Substitutions in a minibinder against the transcriptional activator HlyU

A phenylalanine set in a loop, between a glycine and a proline, was the most distinctive residue of the site studied on HlyU from Alcaligenaceae. Nearby strands and a helix supplied further nonpolar side chains, interspersed with polar ones. All structures and changes in binding were computed, and none was measured in the laboratory.

Target sequence: MKAADAANKESKVEDWTLQARGWVNERNFEIDTSPGEDGYRFQVRVLGFPLMRDSEVFASAEQARAGAVAFLERQFQAPVELE

Starting binder: SPLAGLSELDIKFRGWYLLALAVEERSRREGVSPRRAERRLELLVRVYERYQDRIHARFLEEAARGEEGMRRVVREVLEAYDAALPADEAAAAQ

Structure prediction before any mutation:
Amino acid sequence: MKAADAANKESKVEDWTLQARGWVNERNFEIDTSPGEDGYRFQVRVLGFPLMRDSEVFASAEQARAGAVAFLERQFQAPVELE
Amino acid sequence: SPLAGLSELDIKFRGWYLLALAVEERSRREGVSPRRAERRLELLVRVYERYQDRIHARFLEEAARGEEGMRRVVREVLEAYDAALPADEAAAAQ
Repeated sequence: MKAADAANKESKVEDWTLQARGWVNERNFEIDTSPGEDGYRFQVRVLGFPLMRDSEVFASAEQARAGAVAFLERQFQAPVELE
Repeated sequence: SPLAGLSELDIKFRGWYLLALAVEERSRREGVSPRRAERRLELLVRVYERYQDRIHARFLEEAARGEEGMRRVVREVLEAYDAALPADEAAAAQ
């Protein structure tokens, strides 16, 4: 299976910026953020899962990334290790 | 049920995870090959993405009823998946 970056090719229509990569519960993930009219949003790519996006907005890309990390820790009940 | 207070993304992810586990368990019980099991999960992703807005809305609606509600939606999605599965597997056999 070609797990690496199949869904995350060279460009993104919605102005998403890669903010972090890492591991949680032995699963590789990537976090993107995007600025919007009302604030920043995140999306999460976990290998073999559908792309997951949230409607929650944050004041900054850093805060959106922290929200995504908290989400991953809740879902997997394990600490996130950022690369 | 500890579904109270979960975000919309938490509910969507949990719903997906329940779906994926159901398909993986079915493949294991049927003894299908690893390649065939992988194709089954790929079909599930396509079904999920094709109907994503409806599936998400149904999970959000039923999450108020806890795990029972979530499993009801899982059954609904698997019905659509089961309708597509025979044709997908026939095509893969070519």

At the start, the binder made most of its contacts through Leu9, Asp10, Lys12, Phe13 and Trp16 on its first helix, while Tyr48 on its second helix lay against target Pro50. Each mutant was built on and compared with the best design so far, called the template.

1. The first mutant changed binder Leu9 to Tyr and Trp16 to Phe. Leu9 had rested against target Phe42, Met52, Asp54 and Phe71, and Trp16 against target Phe49, Pro50 and Met52. The modelled interface deteriorated. No reliable placement of the binder emerged; a hydroxyl in a largely nonpolar patch or a smaller ring over the loop could have been responsible.

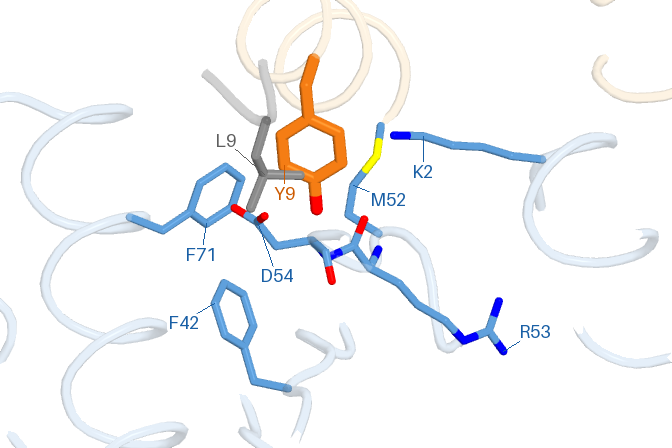
Binder Leu9 to Tyr near target Phe42, Met52 and Phe71, with the old side chain gray, the new one orange and target residues blue. These views use one predicted model apiece and draw its polar contacts as dashes; only those that persist from model to model count as bonds in the text.

2. In the binder's first helix, Tyr17 was changed to Leu and Leu21 to Pro. Neither had touched the target consistently. The pair was predicted to be beneficial, and this mutant became the template. Leu17 now met target Phe49, while Pro21 made no lasting contact. Binder Glu49 gained a salt bridge to target Arg45, and binder Gln52 a hydrogen bond to the backbone of target Leu51. Added nonpolar cover of the loop may have helped, although the substitutions were not separated.

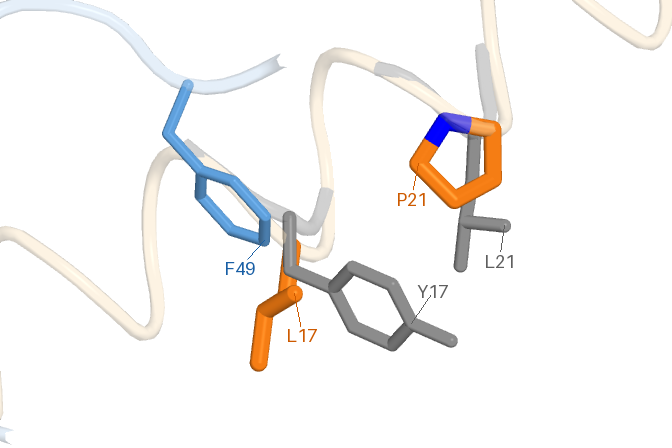
Binder Tyr17 to Leu and Leu21 to Pro with target Phe49, the earlier binder overlaid on the mutant's pose.

3. Binder Leu9 to Phe was paired with Arg50 to Asp. Leu9 had occupied the patch around target Phe42 and Phe71, whereas Arg50, on the second helix, had no regular partner on the target. The modelled interaction became much weaker, and the binder's position was uncertain. Contacts could not show whether the larger ring or the charge reversal was at fault.

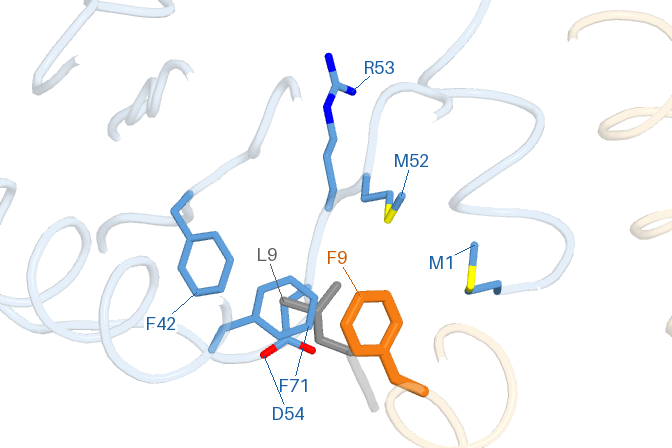
Binder Leu9 to Phe beside target Phe42, Met52, Asp54 and Phe71.

4. Two acidic binder residues were substituted, Glu8 to Asp and Asp10 to Ser. Glu8 had hydrogen-bonded to target Ser55; Asp10 had formed a salt bridge with target Arg74 and a hydrogen bond with target Gln75. The modelled interface improved greatly, and both substitutions were carried forward. Asp8 kept the hydrogen bond despite lying near the like charge of target Asp54, and Ser10 only grazed target Phe71 and Gln75. The binder shifted, bringing its Phe13 onto target Val44, its Gln52 onto target Arg53, and its Trp16 into a hydrogen bond with the backbone of target Gly48. The shorter side chains perhaps allowed a fit worth more than the lost salt bridge.

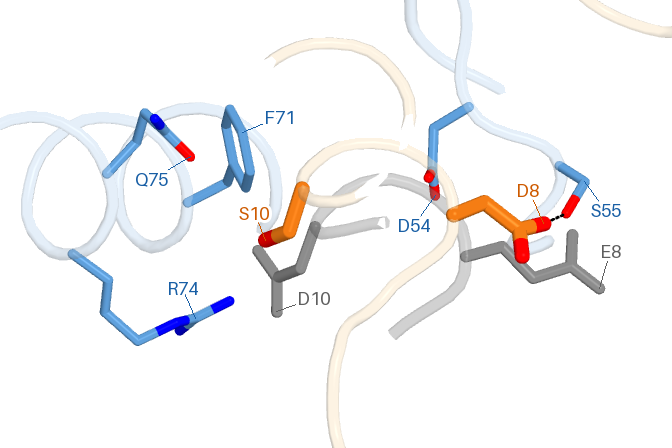
Binder Glu8 to Asp and Asp10 to Ser with target Asp54, Ser55, Arg74 and Gln75.

5. This mutant carried binder Lys12 to Arg and Asp53 to Arg. Both original residues had engaged target Arg53, the lysine by a hydrogen bond to its backbone and the aspartate by a salt bridge. The pair was predicted to destabilize the complex severely. No dependable arrangement was found, but placing a positive charge where an acid had faced arginine plausibly caused repulsion.

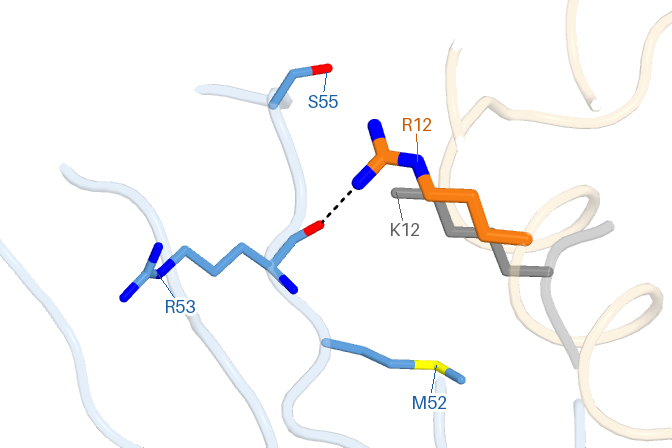
Binder Lys12 to Arg near target Met52, Arg53 and Ser55.

6. Binder Trp16 to Phe was combined with Gln52 to Tyr. Trp16 had covered target Phe49, Pro50 and Met52 and bonded to the Gly48 backbone; binder Gln52 had hydrogen-bonded to the backbone of target Leu51 and Arg53. The prediction was strongly deleterious, with no clear binding position. Phenylalanine lacks the indole NH and tyrosine the amide, so hydrogen bonds may have been lost at both sites.

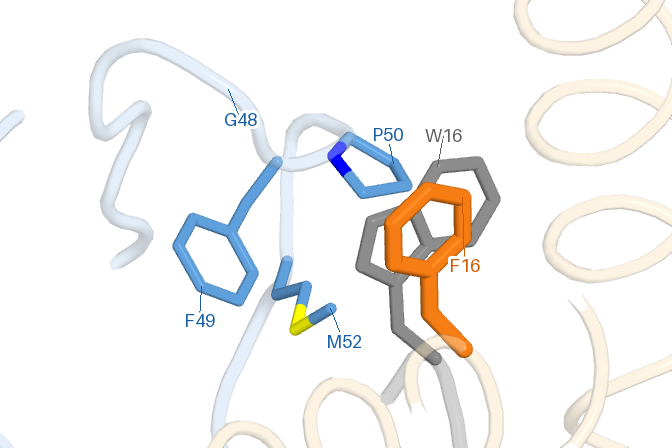
Binder Trp16 to Phe, overlaid on the template's pose, with target Gly48, Phe49, Pro50 and Met52.

7. The next substitutions were binder Asp8 to Met and Phe13 to Leu. Asp8 had bonded to target Ser55, and Phe13 had sat among target Val44, Phe49, Met52, Phe71, Gln75 and Phe76. The modelled interaction weakened sharply, and the binder could not be placed reliably. Leucine may have underfilled this aromatic pocket, and methionine was unlikely to replace the hydrogen bond.

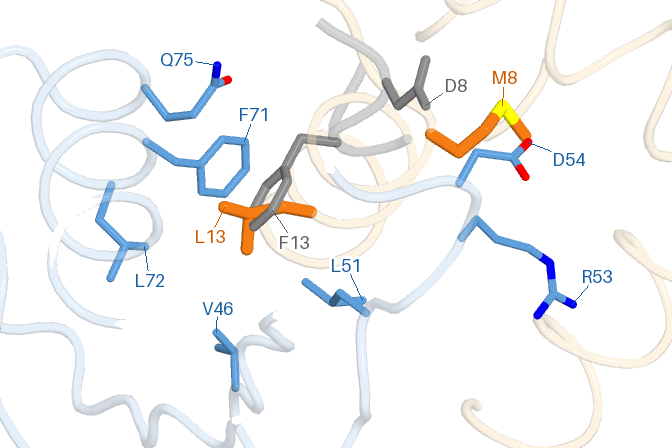
Binder Asp8 to Met and Phe13 to Leu with target Val46, Asp54, Phe71 and Gln75.

8. Binder Phe13, from the aromatic pocket, was changed to His, and binder Gln52, which had bonded to the target backbone, to Phe. Together they were predicted to be very harmful. The resulting geometry was uncertain. Histidine probably suited the nonpolar pocket poorly, and a phenyl ring could not make glutamine's hydrogen bonds.

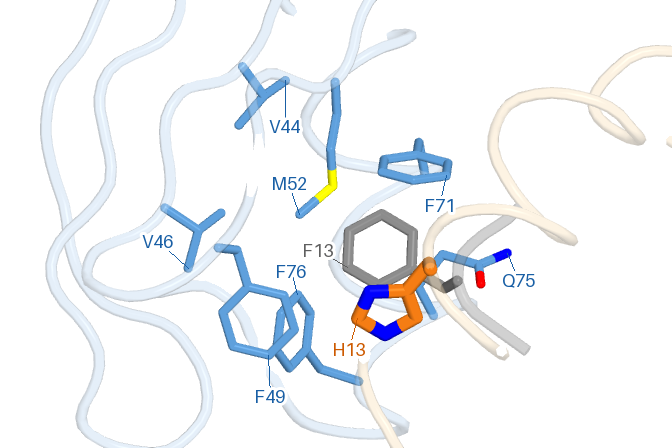
Binder Phe13 to His among target Phe49, Met52, Phe71 and Phe76.

9. On the binder's second helix, Glu49 was changed to Leu and Asp53 to Thr. They had formed salt bridges with target Arg45 and Arg53, respectively, and Glu49 had also contacted target Pro50 and Leu51. The modelled interface deteriorated markedly. Neither new residue held a contact, and the binder moved, losing hydrogen bonds from its Asp8 and Lys12. New packing against target Phe49, Leu72 and Phe76 apparently did not offset the polar losses.

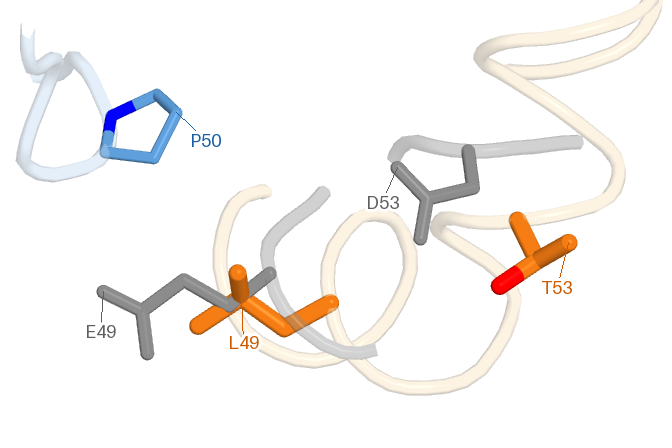
Binder Glu49 to Leu and Asp53 to Thr with target Pro50, the template overlaid on the mutant's pose.

10. Binder Leu9 to Gly accompanied Phe13 to Trp. The original residues had filled adjoining patches that shared target Met52 and Phe71. A much weaker modelled interaction resulted. Gly9 retained only a backbone hydrogen bond to target Asp54, while Trp13 stayed in the pocket, touching target Val46 in place of Val44. Binder Ser7 gained a hydrogen bond, but binder Lys12, Trp16 and Glu49 lost polar contacts. The larger ring seemingly could not compensate for the missing leucine side chain.

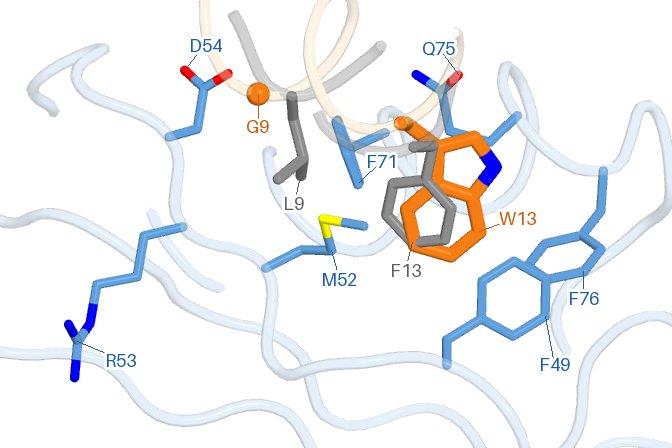
Binder Leu9 to Gly and Phe13 to Trp with target Phe49, Met52, Asp54 and Phe71.

11. In this mutant, binder Phe13 went to Tyr and Leu17 to Gln. Phe13 had filled the pocket and Leu17 had leaned on target Phe49. The combination was predicted to be highly deleterious. Tyr13 kept most pocket contacts but lost target Val44, and Gln17 merely brushed target Phe49 and Gln75. Both introduced polar groups, which are probably costly to bury against this surface.

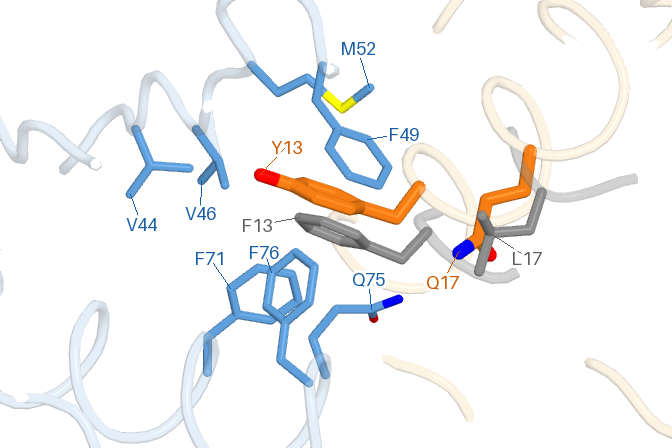
Binder Phe13 to Tyr and Leu17 to Gln with target Val44, Phe49, Phe71 and Gln75.

12. Binder Lys12 to Tyr was tested with Phe13 to Trp. Lys12 had bonded to the backbone of target Arg53, and Phe13 had reached target Val44 in the pocket. The modelled interface deteriorated substantially. Both contacts disappeared, although Tyr12 lay on target Met52 and Trp13 kept the other pocket partners. Binder Tyr48 also lost target Met52, and binder Glu49 its salt bridge, suggesting that the added bulk disturbed the seating of the second helix.

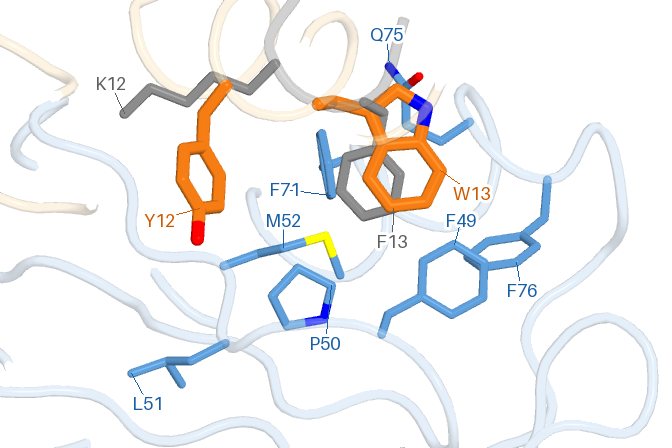
Binder Lys12 to Tyr and Phe13 to Trp beside target Phe49, Met52 and Phe71.

13. Binder Leu9 to Phe was paired with His56 to Asn. Leu9 had contacted target Phe42, Met52, Asp54 and Phe71; His56, on the second helix, had no persistent contact. The modelled interaction got stronger, and the mutant became the template. Phe9 kept those partners and added target Arg53, while Asn56 remained unengaged. The binder shifted so that its Phe13 reached target Leu72 and its Leu17 reached target Gln75 and Phe76. Binder Asp8 and Lys12 lost their hydrogen bonds, but Asp8 also left the like charge of target Asp54. Broader nonpolar packing may explain the gain, and the contrast with mutant 3 could reflect the accompanying substitution or the different template.

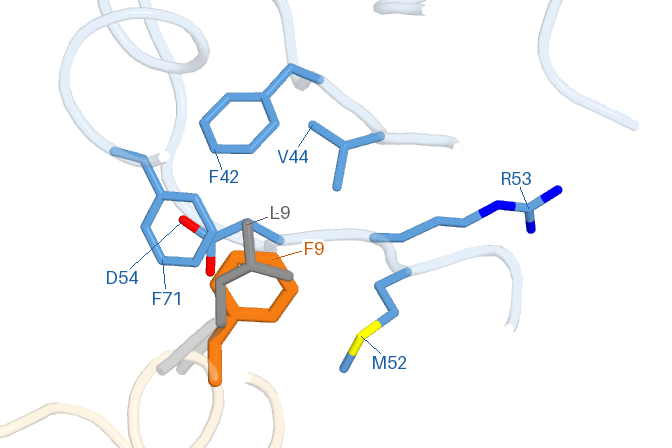
Binder Leu9 to Phe with target Phe42, Met52, Arg53, Asp54 and Phe71.

14. Binder Lys12 was changed to Gly and Leu17 to Asp. Lys12 had only skimmed target Met52, whereas Leu17 had lain across target Phe49, Gln75 and Phe76. These substitutions were predicted to destabilize the complex greatly. Gly12 and Asp17 made only marginal contact. The repositioned binder regained hydrogen bonds to target Leu51, but lost packing from its Phe13 and Ala20 and the salt bridge from its Glu24. A charge beside aromatic rings was probably unfavorable, and glycine may have loosened the helix.

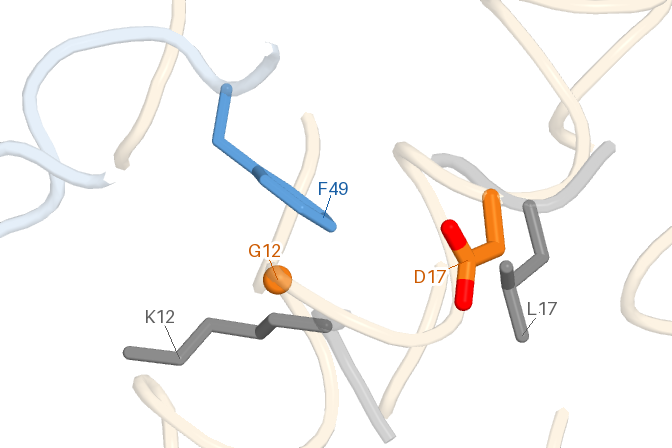
Binder Lys12 to Gly and Leu17 to Asp with target Phe49, the template overlaid on the mutant's pose.

15. Binder Phe13 to Tyr was combined with Glu24 to Ser. Phe13 had been surrounded by target Val46, Phe49, Met52, Phe71, Leu72, Gln75 and Phe76, and Glu24 had paired with target Arg27. The modelled interaction became far weaker, without a well-defined placement. A buried hydroxyl, removal of the salt bridge, or both could account for this.

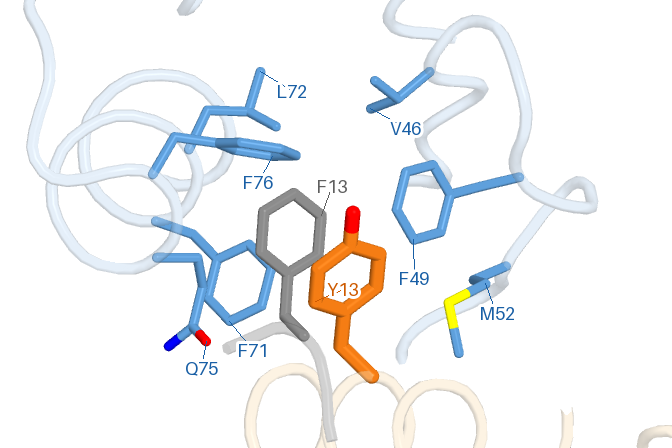
Binder Phe13 to Tyr among target Val46, Phe49, Phe71, Leu72 and Phe76.

16. Two binder leucines were substituted, Leu17 to Ile and Leu41 to Ile. Leu17 had touched target Phe49, Gln75 and Phe76, and Leu41, on the second helix, target Gly48. The change was predicted to be neutral, and the template was kept. Both isoleucines reproduced the earlier contacts, suggesting some tolerance for nonpolar side chains of similar size.

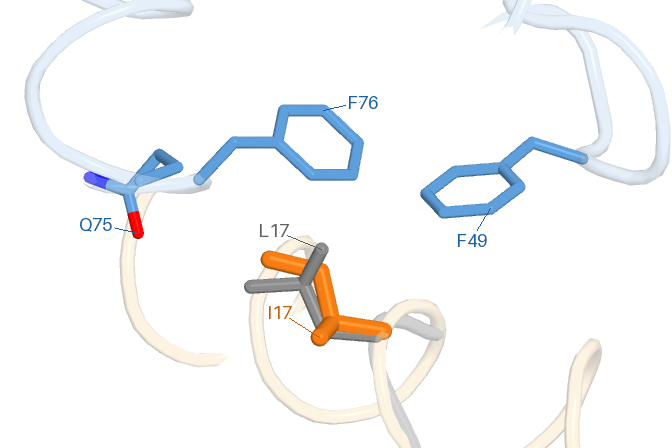
Binder Leu17 to Ile beside target Phe49, Gln75 and Phe76.

17. This mutant joined binder Phe13 to Tyr with Tyr48 to Arg. Phe13 had occupied the aromatic pocket, and Tyr48 had rested on target Pro50. The pair was predicted to be severely harmful, and no trustworthy arrangement emerged. Besides the added hydroxyl in the pocket, the loss of a ring against proline may have contributed.

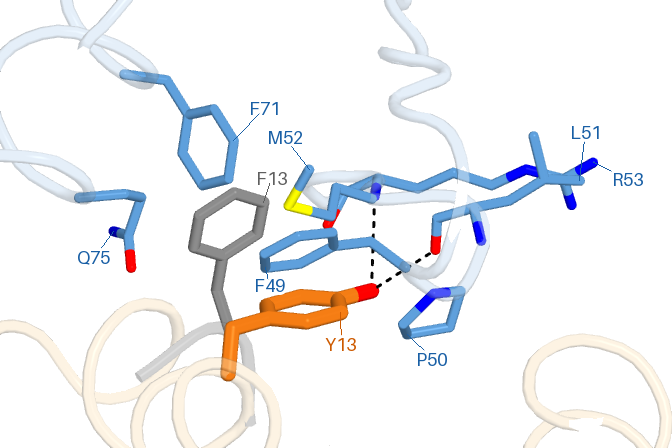
Binder Phe13 to Tyr with target Phe49, Pro50, Met52 and Phe71.

18. Binder Phe13, in the pocket, was changed to Asn, and binder Leu41, against target Gly48, to Ile. The modelled interface deteriorated greatly, leaving the binder's position unresolved. Because Ile41 had been tolerated in mutant 16, the small, polar asparagine was the likelier cause.

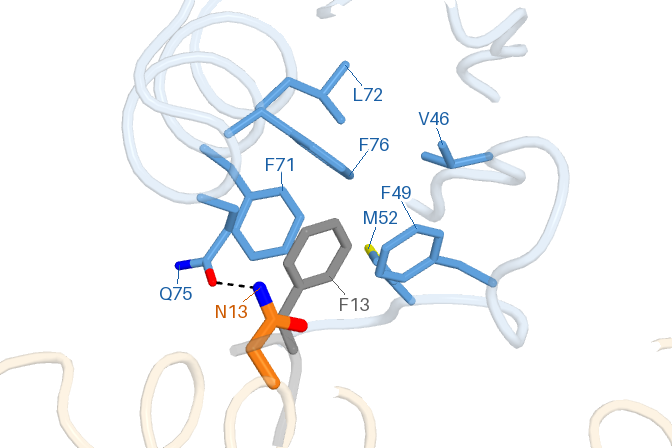
Binder Phe13 to Asn among target Val46, Phe49, Met52, Phe71 and Phe76.

The best design was mutant 13, whose interface was modelled with confidence and was greatly improved over the start. It carried Glu8 to Asp, Leu9 to Phe, Asp10 to Ser, Tyr17 to Leu, Leu21 to Pro and His56 to Asn.

Final binder: SPLAGLSDFSIKFRGWLLLAPAVEERSRREGVSPRRAERRLELLVRVYERYQDRINARFLEEAARGEEGMRRVVREVLEAYDAALPADEAAAAQ

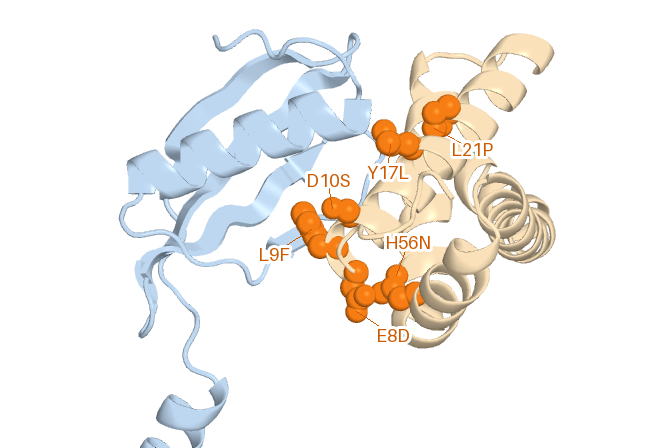
The final complex, with the target pale blue, the binder pale orange and side chains that differ from the start as orange spheres.

Overall, the predictions favored a nonpolar face on the binder's first helix, centered on Phe13 in the pocket lined by target Phe49, Met52, Phe71 and Phe76. Around it, they favored binder Phe9 over target Phe42, binder Trp16 over target Phe49 and Pro50, and leucine or isoleucine at binder position 17. Binder Ala20, Leu41, Val45 and Tyr48 completed the cover of the target loop. Polar side chains suited the polar partners, with binder Ser10 hydrogen-bonded to target Gln75 and binder Glu24 paired with target Arg27.

Because substitutions came in pairs, these preferences remained inferences. Every mutant that replaced binder Phe13, whether with Leu, His, Trp, Tyr or Asn, was predicted to be strongly deleterious. The predictions also disfavored binders with glycine or tyrosine at position 9, phenylalanine at 16, or a polar or charged residue at 17, and those that removed Glu49, Gln52 or Asp53 while these side chains engaged the target.